# Side-chain requirements for a minibinder against a nucleotidyltransferase domain

## The starting design and its site

The starting design was a helical minibinder of 91 residues, modelled against a polymerase beta nucleotidyltransferase domain-containing protein from Chloroflexota. All structures and binding effects described here were computed rather than measured.

Target sequence: MNAASWVESLVAWCRTRNIGLCVLFGSRARGNARPDSDYDLALKPVRAPAPLDRIAWQVELEDLLGANVSLVLLTPATDPVLGWEIARDGRLLYERDRGSWMQERARLWHLYNDALPFRRALAESLRRYADEVLRGS

Starting design: MSEEEELEVLKKFIRAIVKNYKGDRNILKKIIIDLIMELFKNFLSEEELEKVEKVAEYLKKKYFTVEEIIDILFELALKLLEERKKKKKKR

Predicted structure:
């Protein structure tokens, strides 16, 4: 099966599992994947899966794609740095409700900005120190 | 206290460890899996432990959060205990 066929199969899978959003990210979304690279998939299910369904989804997606899958569930607890990568690089494969991906990108962007005050404070301090050194003397 | 109730208490304890952990999450994942497998020796038969170990090895190789791993392994343990009760009831 070719690449267009797996996307159609993935969309059908998302519908039967009541998935609200499915996004490809990582190297395959950036266009620099090796042939054996994982498919990095971010899902937002309408309702959190039972734990055993979460592992079943992993297996089903790998069977469907014939490749390794790195599956991430988008939740309020999503790692902010990972969330930013998904928002930045993500390619929409499926959304149940129109506009869901736009809304989720905004949420991930805010999550990243809100969750890194230390990183922002440190980076700002270092930048100001560098500016003072360059200007002084 | 039933085995199911003890598993729930252990699950809460392990999730509290994870909530307070500030270090490398990949290292935490390995430590938590080993801890869970050791604790499950008190609840599961050797055959049941082998089934859980196969799932745990799969989870180590794939992208699962520590929280997902905890929930998956404890749900699997509860299911195995339920199946054991059904077999004893039939006999």
């Amino acid at each position: 099966m070719n690449a267009a066929s797996w996307v159609e199969s993935l969309v059908a899978w998302c519908r039967t599992r009541n998935i609200g959003l499915c996004v490809l990210f990582g190297s395959r979304a950036r266009g620099n994947a090796r042939p054996d690279s994982d498919y990095d998939l971010a899902l937002k299910p309408v309702r959190a899966p039972a734990p055993l369904d979460r592992i079943a989804w992993q297996v089903e997606l790998e069977d469907l794609l014939g490749a390794n899958v790195s599956l991430v569930l988008l939740t309020p607890a999503t790692d902010p740095v990972l969330g930013w990568e998904i928002a930045r690089d993500g390619r929409l494969l499926y959304e149940r409700d129109r506009g869901s991906w736009m809304q989720e990108r905004a949420r991930l962007w805010h999550l990243y900005n809100d969750a890194l005050p230390f990183r922002r404070a440190l980076a700002e301090s270092l930048r100001r120190y560098a500016d003072e050194v360059l200007r002084g003397s | 206290m039933s085995e199911e109730e003890e598993l729930e208490v252990l699950k809460k304890f392990i999730r509290a460890i994870v909530k307070n952990y500030k270090g490398d999450r990949n290292i935490l994942k390995k430590i938590i899996i080993d801890l869970i497998m050791e604790l499950f020796k008190n609840f599961l038969s050797e055959e049941e432990l082998e089934k859980v170990e196969k799932v745990a090895e799969y989870l180590k190789k794939k992208y699962f959060t520590v929280e997902e791993i905890i929930d998956i392994l404890f749900e699997l343990a509860l299911k195995l205990l339920e199946e054991r009760k059904k077999k004893k009831k039939k006999r």

The binder met the target with helix 3, helix 4 and the loop between them. From helix 3, Y58 lay against target I55, Q58 and V59 and hydrogen-bonded to target E62, while L59 also covered target I55. In the loop, K62 formed a salt bridge with target E62 and a hydrogen bond with target N68. Its neighbour Y63 made a backbone hydrogen bond to target R54 and rested on target S70, V72 and L82, and F64 sat against target R54, I55 and Q58. From helix 4, E68 paired with target R54, while D71, I72 and E75 surrounded target P51, the last also reaching target L52.

Each mutant was made from the running best, initially this design, and compared with it.

## Helix 4, its neighbours and the amino terminus

The predicted verdict on V55->W/D71->W was strongly detrimental. Binder V55, in helix 3, had only grazed target I55, and D71 had rested on target P51. The mutant could not be placed reliably on the target. Two indole rings may have been too bulky for these margins, although their effects could not be separated.

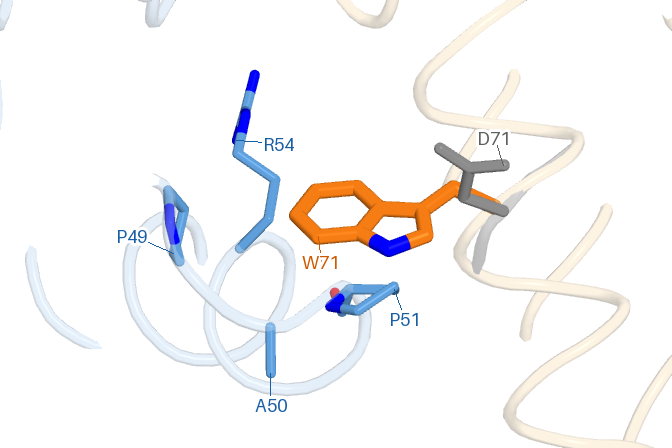
D71->W, with the mutant laid onto the earlier pose, showing the old side chain in gray, the new one in orange and target P49, A50, P51 and R54 in blue. These views use one predicted model apiece and draw its polar contacts as dashes; the text goes by what most predictions agree on, which may be fewer bonds.

The computed effect of E68->Y on binding was highly unfavorable. The glutamate had lain along target R54 and formed a salt bridge with it, and with tyrosine no dependable complex emerged. A neutral ring cannot balance the charge of arginine, which suggested that the ion pair mattered, though added bulk may also have contributed.

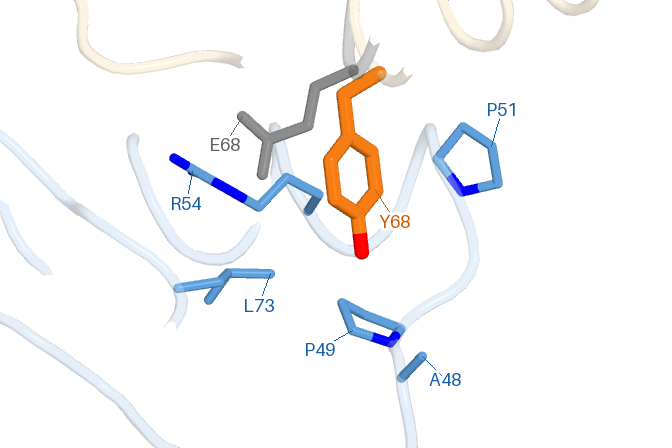
E68->Y beside target P51, R54 and L73.

F64->Q was predicted to be sharply affinity-reducing. The loop phenylalanine had covered target R54, I55 and Q58, whereas the mutant had no well-defined binding mode. Polar, flexible glutamine was probably a poor replacement for a flat ring lying over an isoleucine and the aliphatic stems of its neighbours.

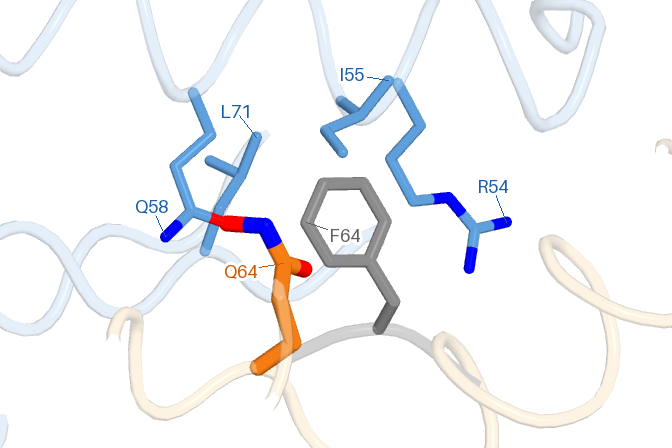
F64->Q among target R54, I55, Q58 and L71.

For E3->A, the modelled verdict was inconsequential, and the running best was retained. Neither glutamate nor alanine at this helix 1 position made lasting contact with the target, so removing the charge presumably cost the interface little.

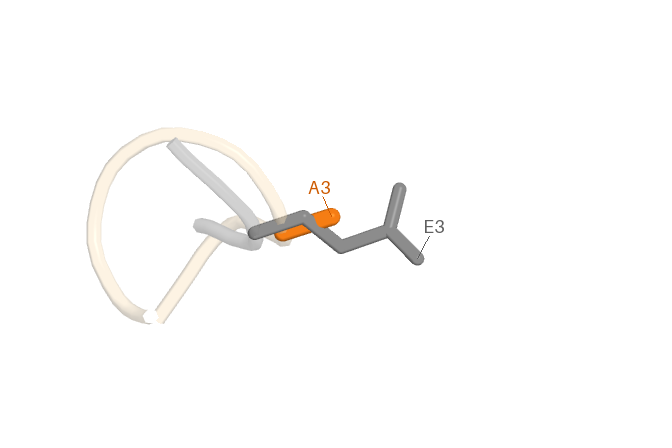
E3->A, with no target residue near enough to be drawn.

The expected effect of E75->A on binding was favorable, and this mutant became the running best. Alanine kept the contacts with target P51 and L52, and binder I72 now reached target I55 as well. A small, helix-favoring nonpolar residue plausibly suited proline and leucine better than a carboxylate did, and may have let helix 4 settle more closely.

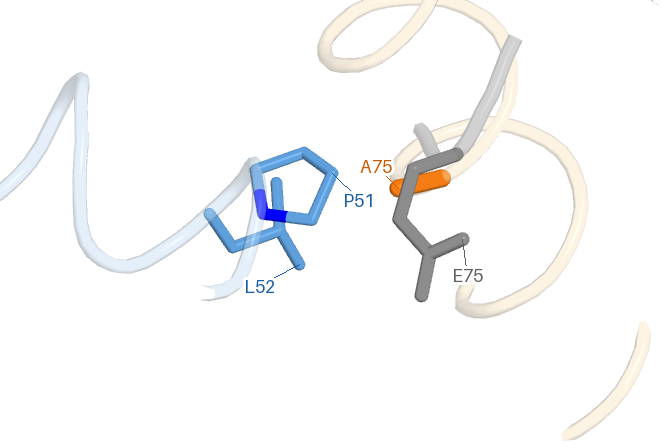
E75->A facing target P51 and L52.

S2->K/T65->S/A75->E was computed to be strongly affinity-reducing. Binder loop positions 2 and 65 had no persistent target contacts before or after. The restored glutamate still touched target P51 and L52, but binder I72 lost target I55 and binder Y58 lost target V59. The reversal at position 75 probably explained part of the decline, with an unknown share due to the other substitutions.

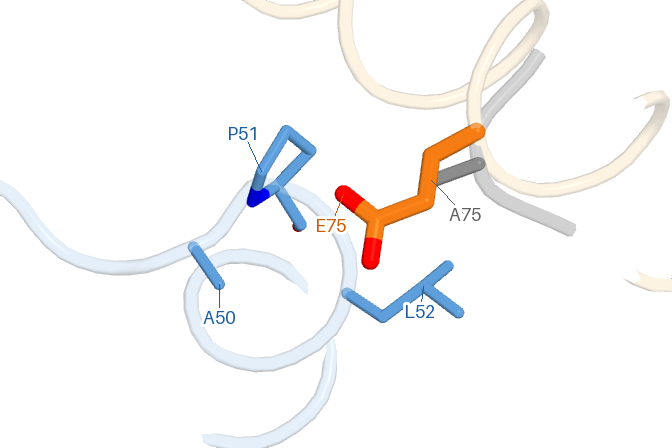
A75->E next to target A50, P51 and L52.

## The face opposite the target helix

The predicted verdict on K62->G/D71->W was severely detrimental. Binder K62 had engaged target E62 and N68, D71 had touched target P51, and the mutant's position on the target was uncertain. Glycine removes the charged side chain and loosens a loop. However, tryptophan at position 71 had already appeared in one poor mutant, so either substitution could have been responsible.

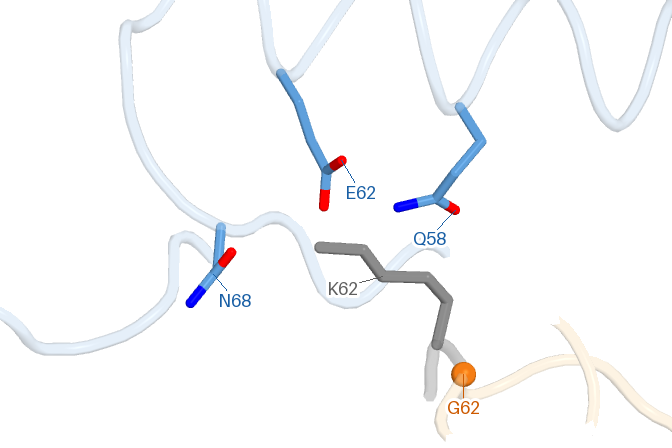
K62->G near target Q58, E62 and N68, with the mutant laid onto the earlier pose.

For V55->L/E68->K/I72->S, the modelled effect on binding was very unfavorable. Binder V55 had brushed target I55, E68 had paired with target R54, and I72 had spanned target P51 and I55. No trustworthy pose remained. Lysine would bring a positive charge up to the arginine, and serine would remove nonpolar cover, making both plausible causes. The role of the leucine was unresolved.

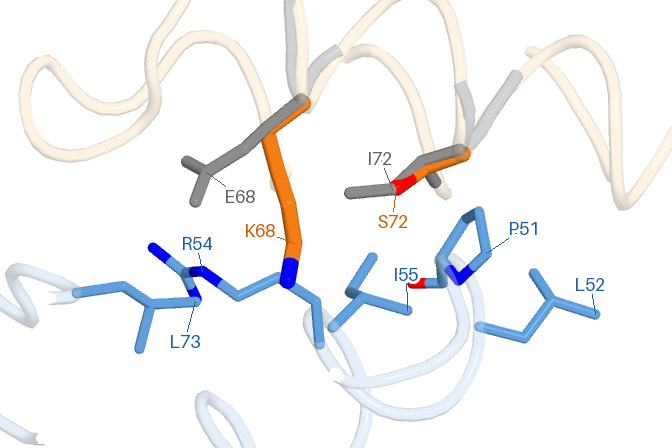
I72->S and E68->K near target P51, R54 and I55, with the mutant superimposed on the earlier pose.

F64->W/L76->R/K79->G was predicted to be markedly affinity-reducing. Binder F64 had lain over target R54, I55 and Q58, while L76 and K79 in helix 4 had only skimmed target L52. Without a reliable model of the new complex, the cause remained open: tryptophan may have crowded the site, arginine added charge near a leucine, and glycine could have weakened the helix.

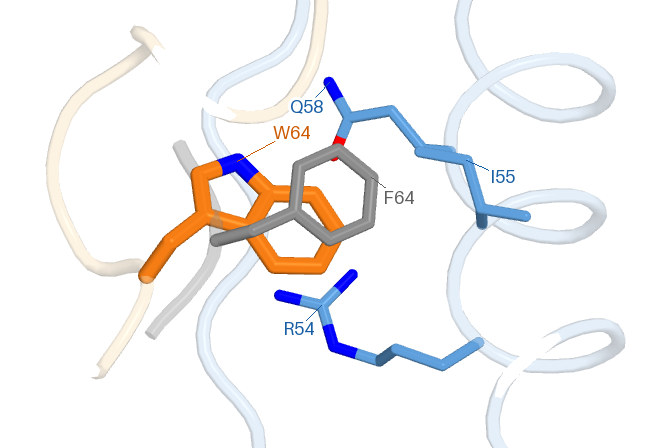
F64->W against target R54, I55 and Q58.

The computed verdict on D71->T/I72->M was strongly detrimental. Both original residues had touched target P51, with I72 also reaching target I55, and the mutant could not be positioned with confidence. Methionine is nonpolar but more flexible than isoleucine, and threonine introduces branching beside the helical backbone. Shape may therefore have mattered here, although neither substitution was tested alone.

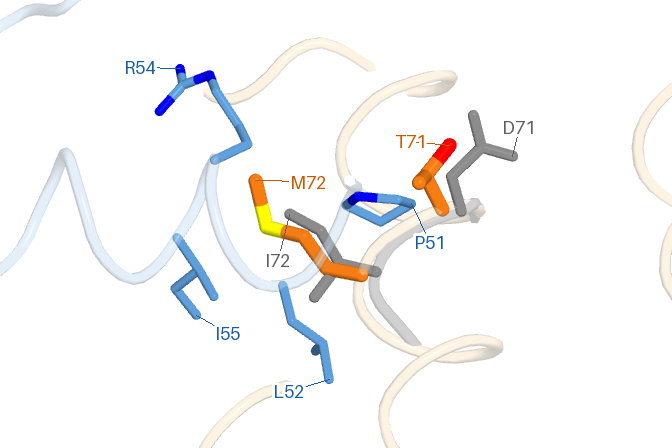
I72->M and D71->T beside target P51, L52, R54 and I55, with the mutant laid onto the earlier pose.

The expected effect of L59->Y/Y63->W/L76->I on binding was highly unfavorable. Binder L59 had covered target I55, Y63 had engaged target R54, S70 and V72, and L76 had lain at the edge of target L52. No convincing bound arrangement was found. Enlarging two interface residues together may have overfilled the site, but the loss could not be assigned to any one change.

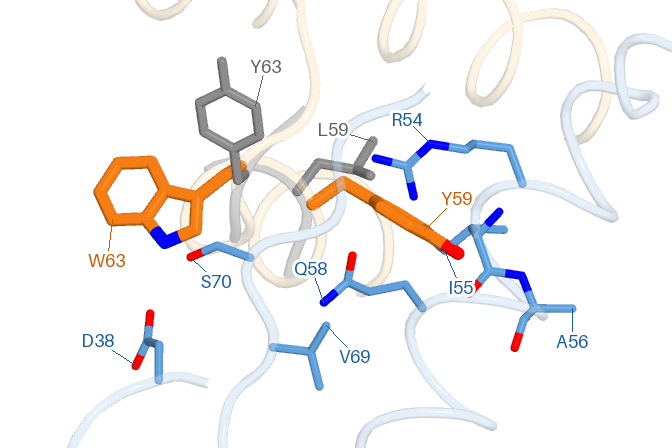
Y63->W and L59->Y near target R54, I55, Q58 and S70, with the mutant superimposed on the earlier pose.

F64->E/E68->D was modelled as greatly affinity-reducing. Both original side chains had leaned on target R54, F64 also covering target I55 and Q58, and the mutant lacked a dependable pose. Extra negative charge near the arginine apparently could not replace the ring and the longer reach of E68. This agreed with the result for glutamine at position 64.

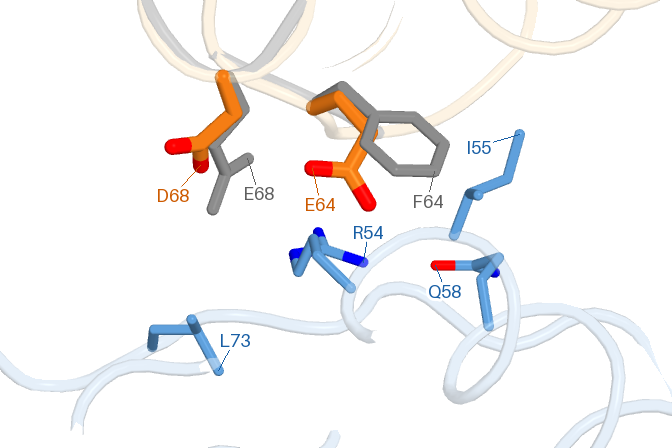
F64->E and E68->D near target R54, I55, Q58 and L73, with the mutant laid onto the earlier pose.

## The contact surface and the scaffold behind it

For N26->K/A75->E, the predicted verdict was detrimental. Binder loop position 26 made no sustained target contact with either residue. Glutamate at position 75 kept target P51 and L52, but the contact between binder I72 and target I55 disappeared again. Its loss in both reversals supported the inference that alanine improved the seating of helix 4.

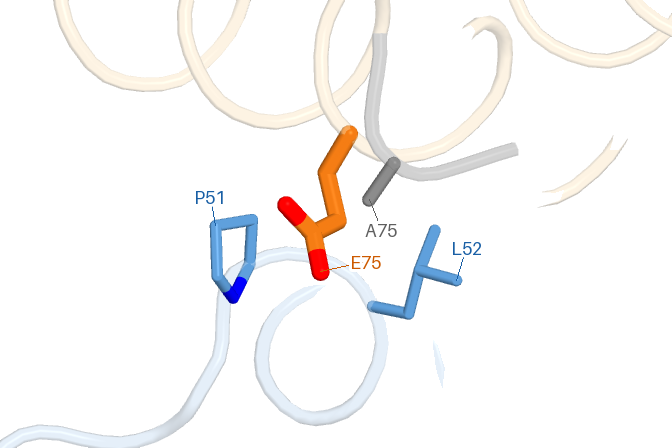
A75->E facing target P51 and L52.

The computed effect of S45->E/L59->I/K90->R on binding was favorable, and all three substitutions passed into the running best. Only position 59 touched the target consistently, with isoleucine resting on target I55 as leucine had. Its different branching may have fitted better, but the contacts did not explain the gain, and loop position 45 or position 90 in helix 4 could have contributed.

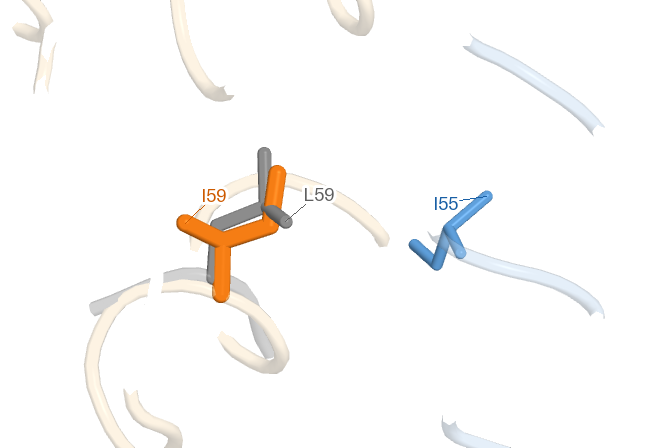
L59->I beside target I55, with the old binder laid onto the new pose.

Y63->N/E68->D was predicted to be strongly affinity-reducing. Asparagine stayed against target S70 and hydrogen-bonded to it and to the backbone of target L71. However, the backbone hydrogen bond to target R54 and the contacts with target V72 and L82 were lost. The shorter aspartate scarcely reached target R54 and formed no salt bridge. The new polar contacts seemingly could not offset these combined losses.

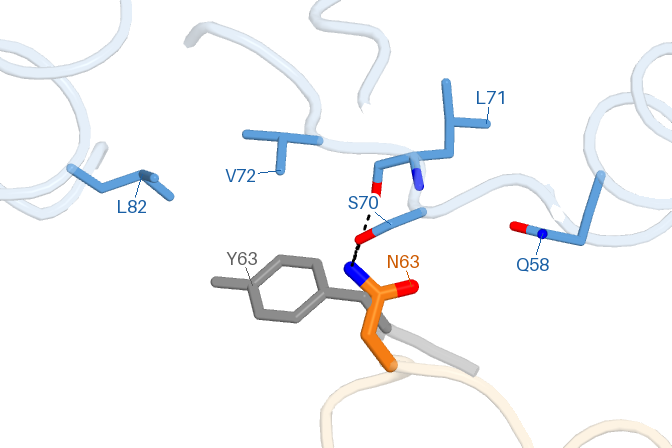
Y63->N among target Q58, S70, L71, V72 and L82.

The modelled verdict on I14->V was inconsequential, and the substitution was not carried forward. Neither residue at this helix 1 position held a contact with the target, and the fold presumably tolerated a side chain one carbon smaller.

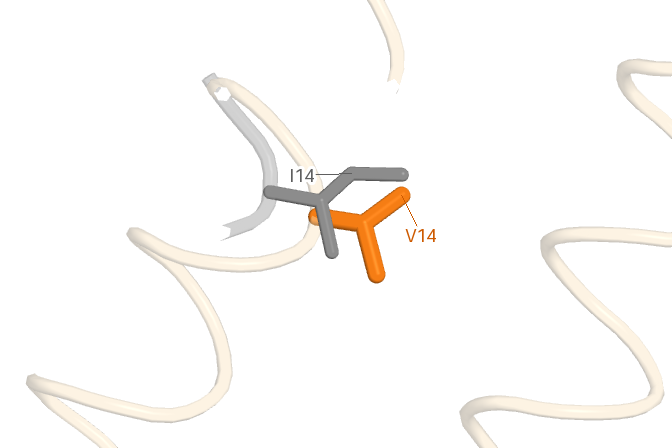
I14->V, with no target residue close enough to appear.

For L10->P/K30->F, the expected effect on binding was favorable, and the mutant became the running best. Neither position 10 in helix 1 nor position 30 in helix 2 engaged the target steadily before or after, and binder Y63 lost its contact with target L82. The contacts thus offered no explanation. An indirect effect on the fold was possible, but proline usually disrupts helices, so the result should not be generalized.

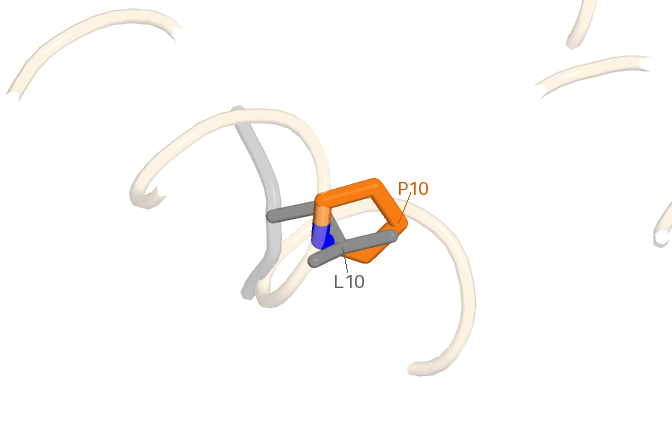
L10->P, with no target residue within drawing distance.

## The resulting interface

This last mutant was the best design overall, carrying L10->P/K30->F/S45->E/L59->I/E75->A/K90->R relative to the start.

Final design: MSEEEELEVPKKFIRAIVKNYKGDRNILKFIIIDLIMELFKNFLEEEELEKVEKVAEYIKKKYFTVEEIIDILFALALKLLEERKKKKKRR

It was predicted to bind far better than the starting design, and its interface was modelled with confidence. Most original contacts persisted, with binder I72 now also reaching target I55 and binder K79 resting on target L52.

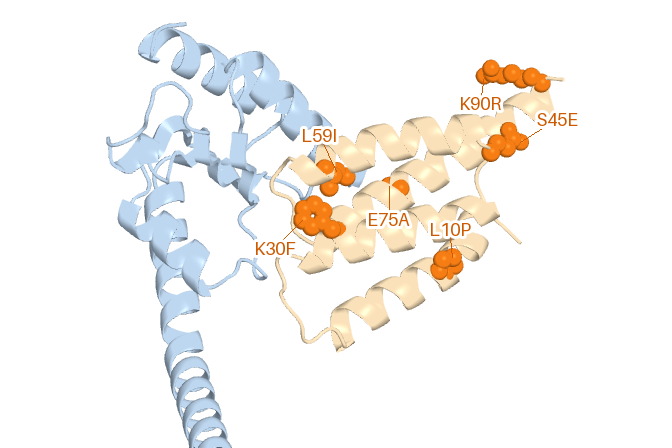
The final complex, with the target in pale blue, the binder in pale orange and side chains that differ from the start as orange spheres.

## What the target wants from a binder

The predictions favored close nonpolar cover of target P51, L52 and I55, flanked by charged partners for target R54 and E62. Single substitutions gave the clearest evidence, supporting phenylalanine at binder position 64, glutamate at 68 and a small alanine in place of glutamate at 75.

Mutants with several substitutions gave less direct support for a branched aliphatic residue at binder position 59, lysine at 62, tyrosine at 63, aspartate at 71 and isoleucine at 72. Binder Y58 supplied both packing and a hydrogen bond but was never varied. Changes away from the interface could also help, for reasons that remained unclear.

The predictions disfavored polar or charged residues at position 64, any tested departure from glutamate at 68, and the return of an acid at 75. Combinations that brought larger aromatic rings into the interface also fared badly. On this surface they favored keeping the loop and its neighbouring salt bridge intact, and refining the surrounding contacts with side chains of equal or smaller size.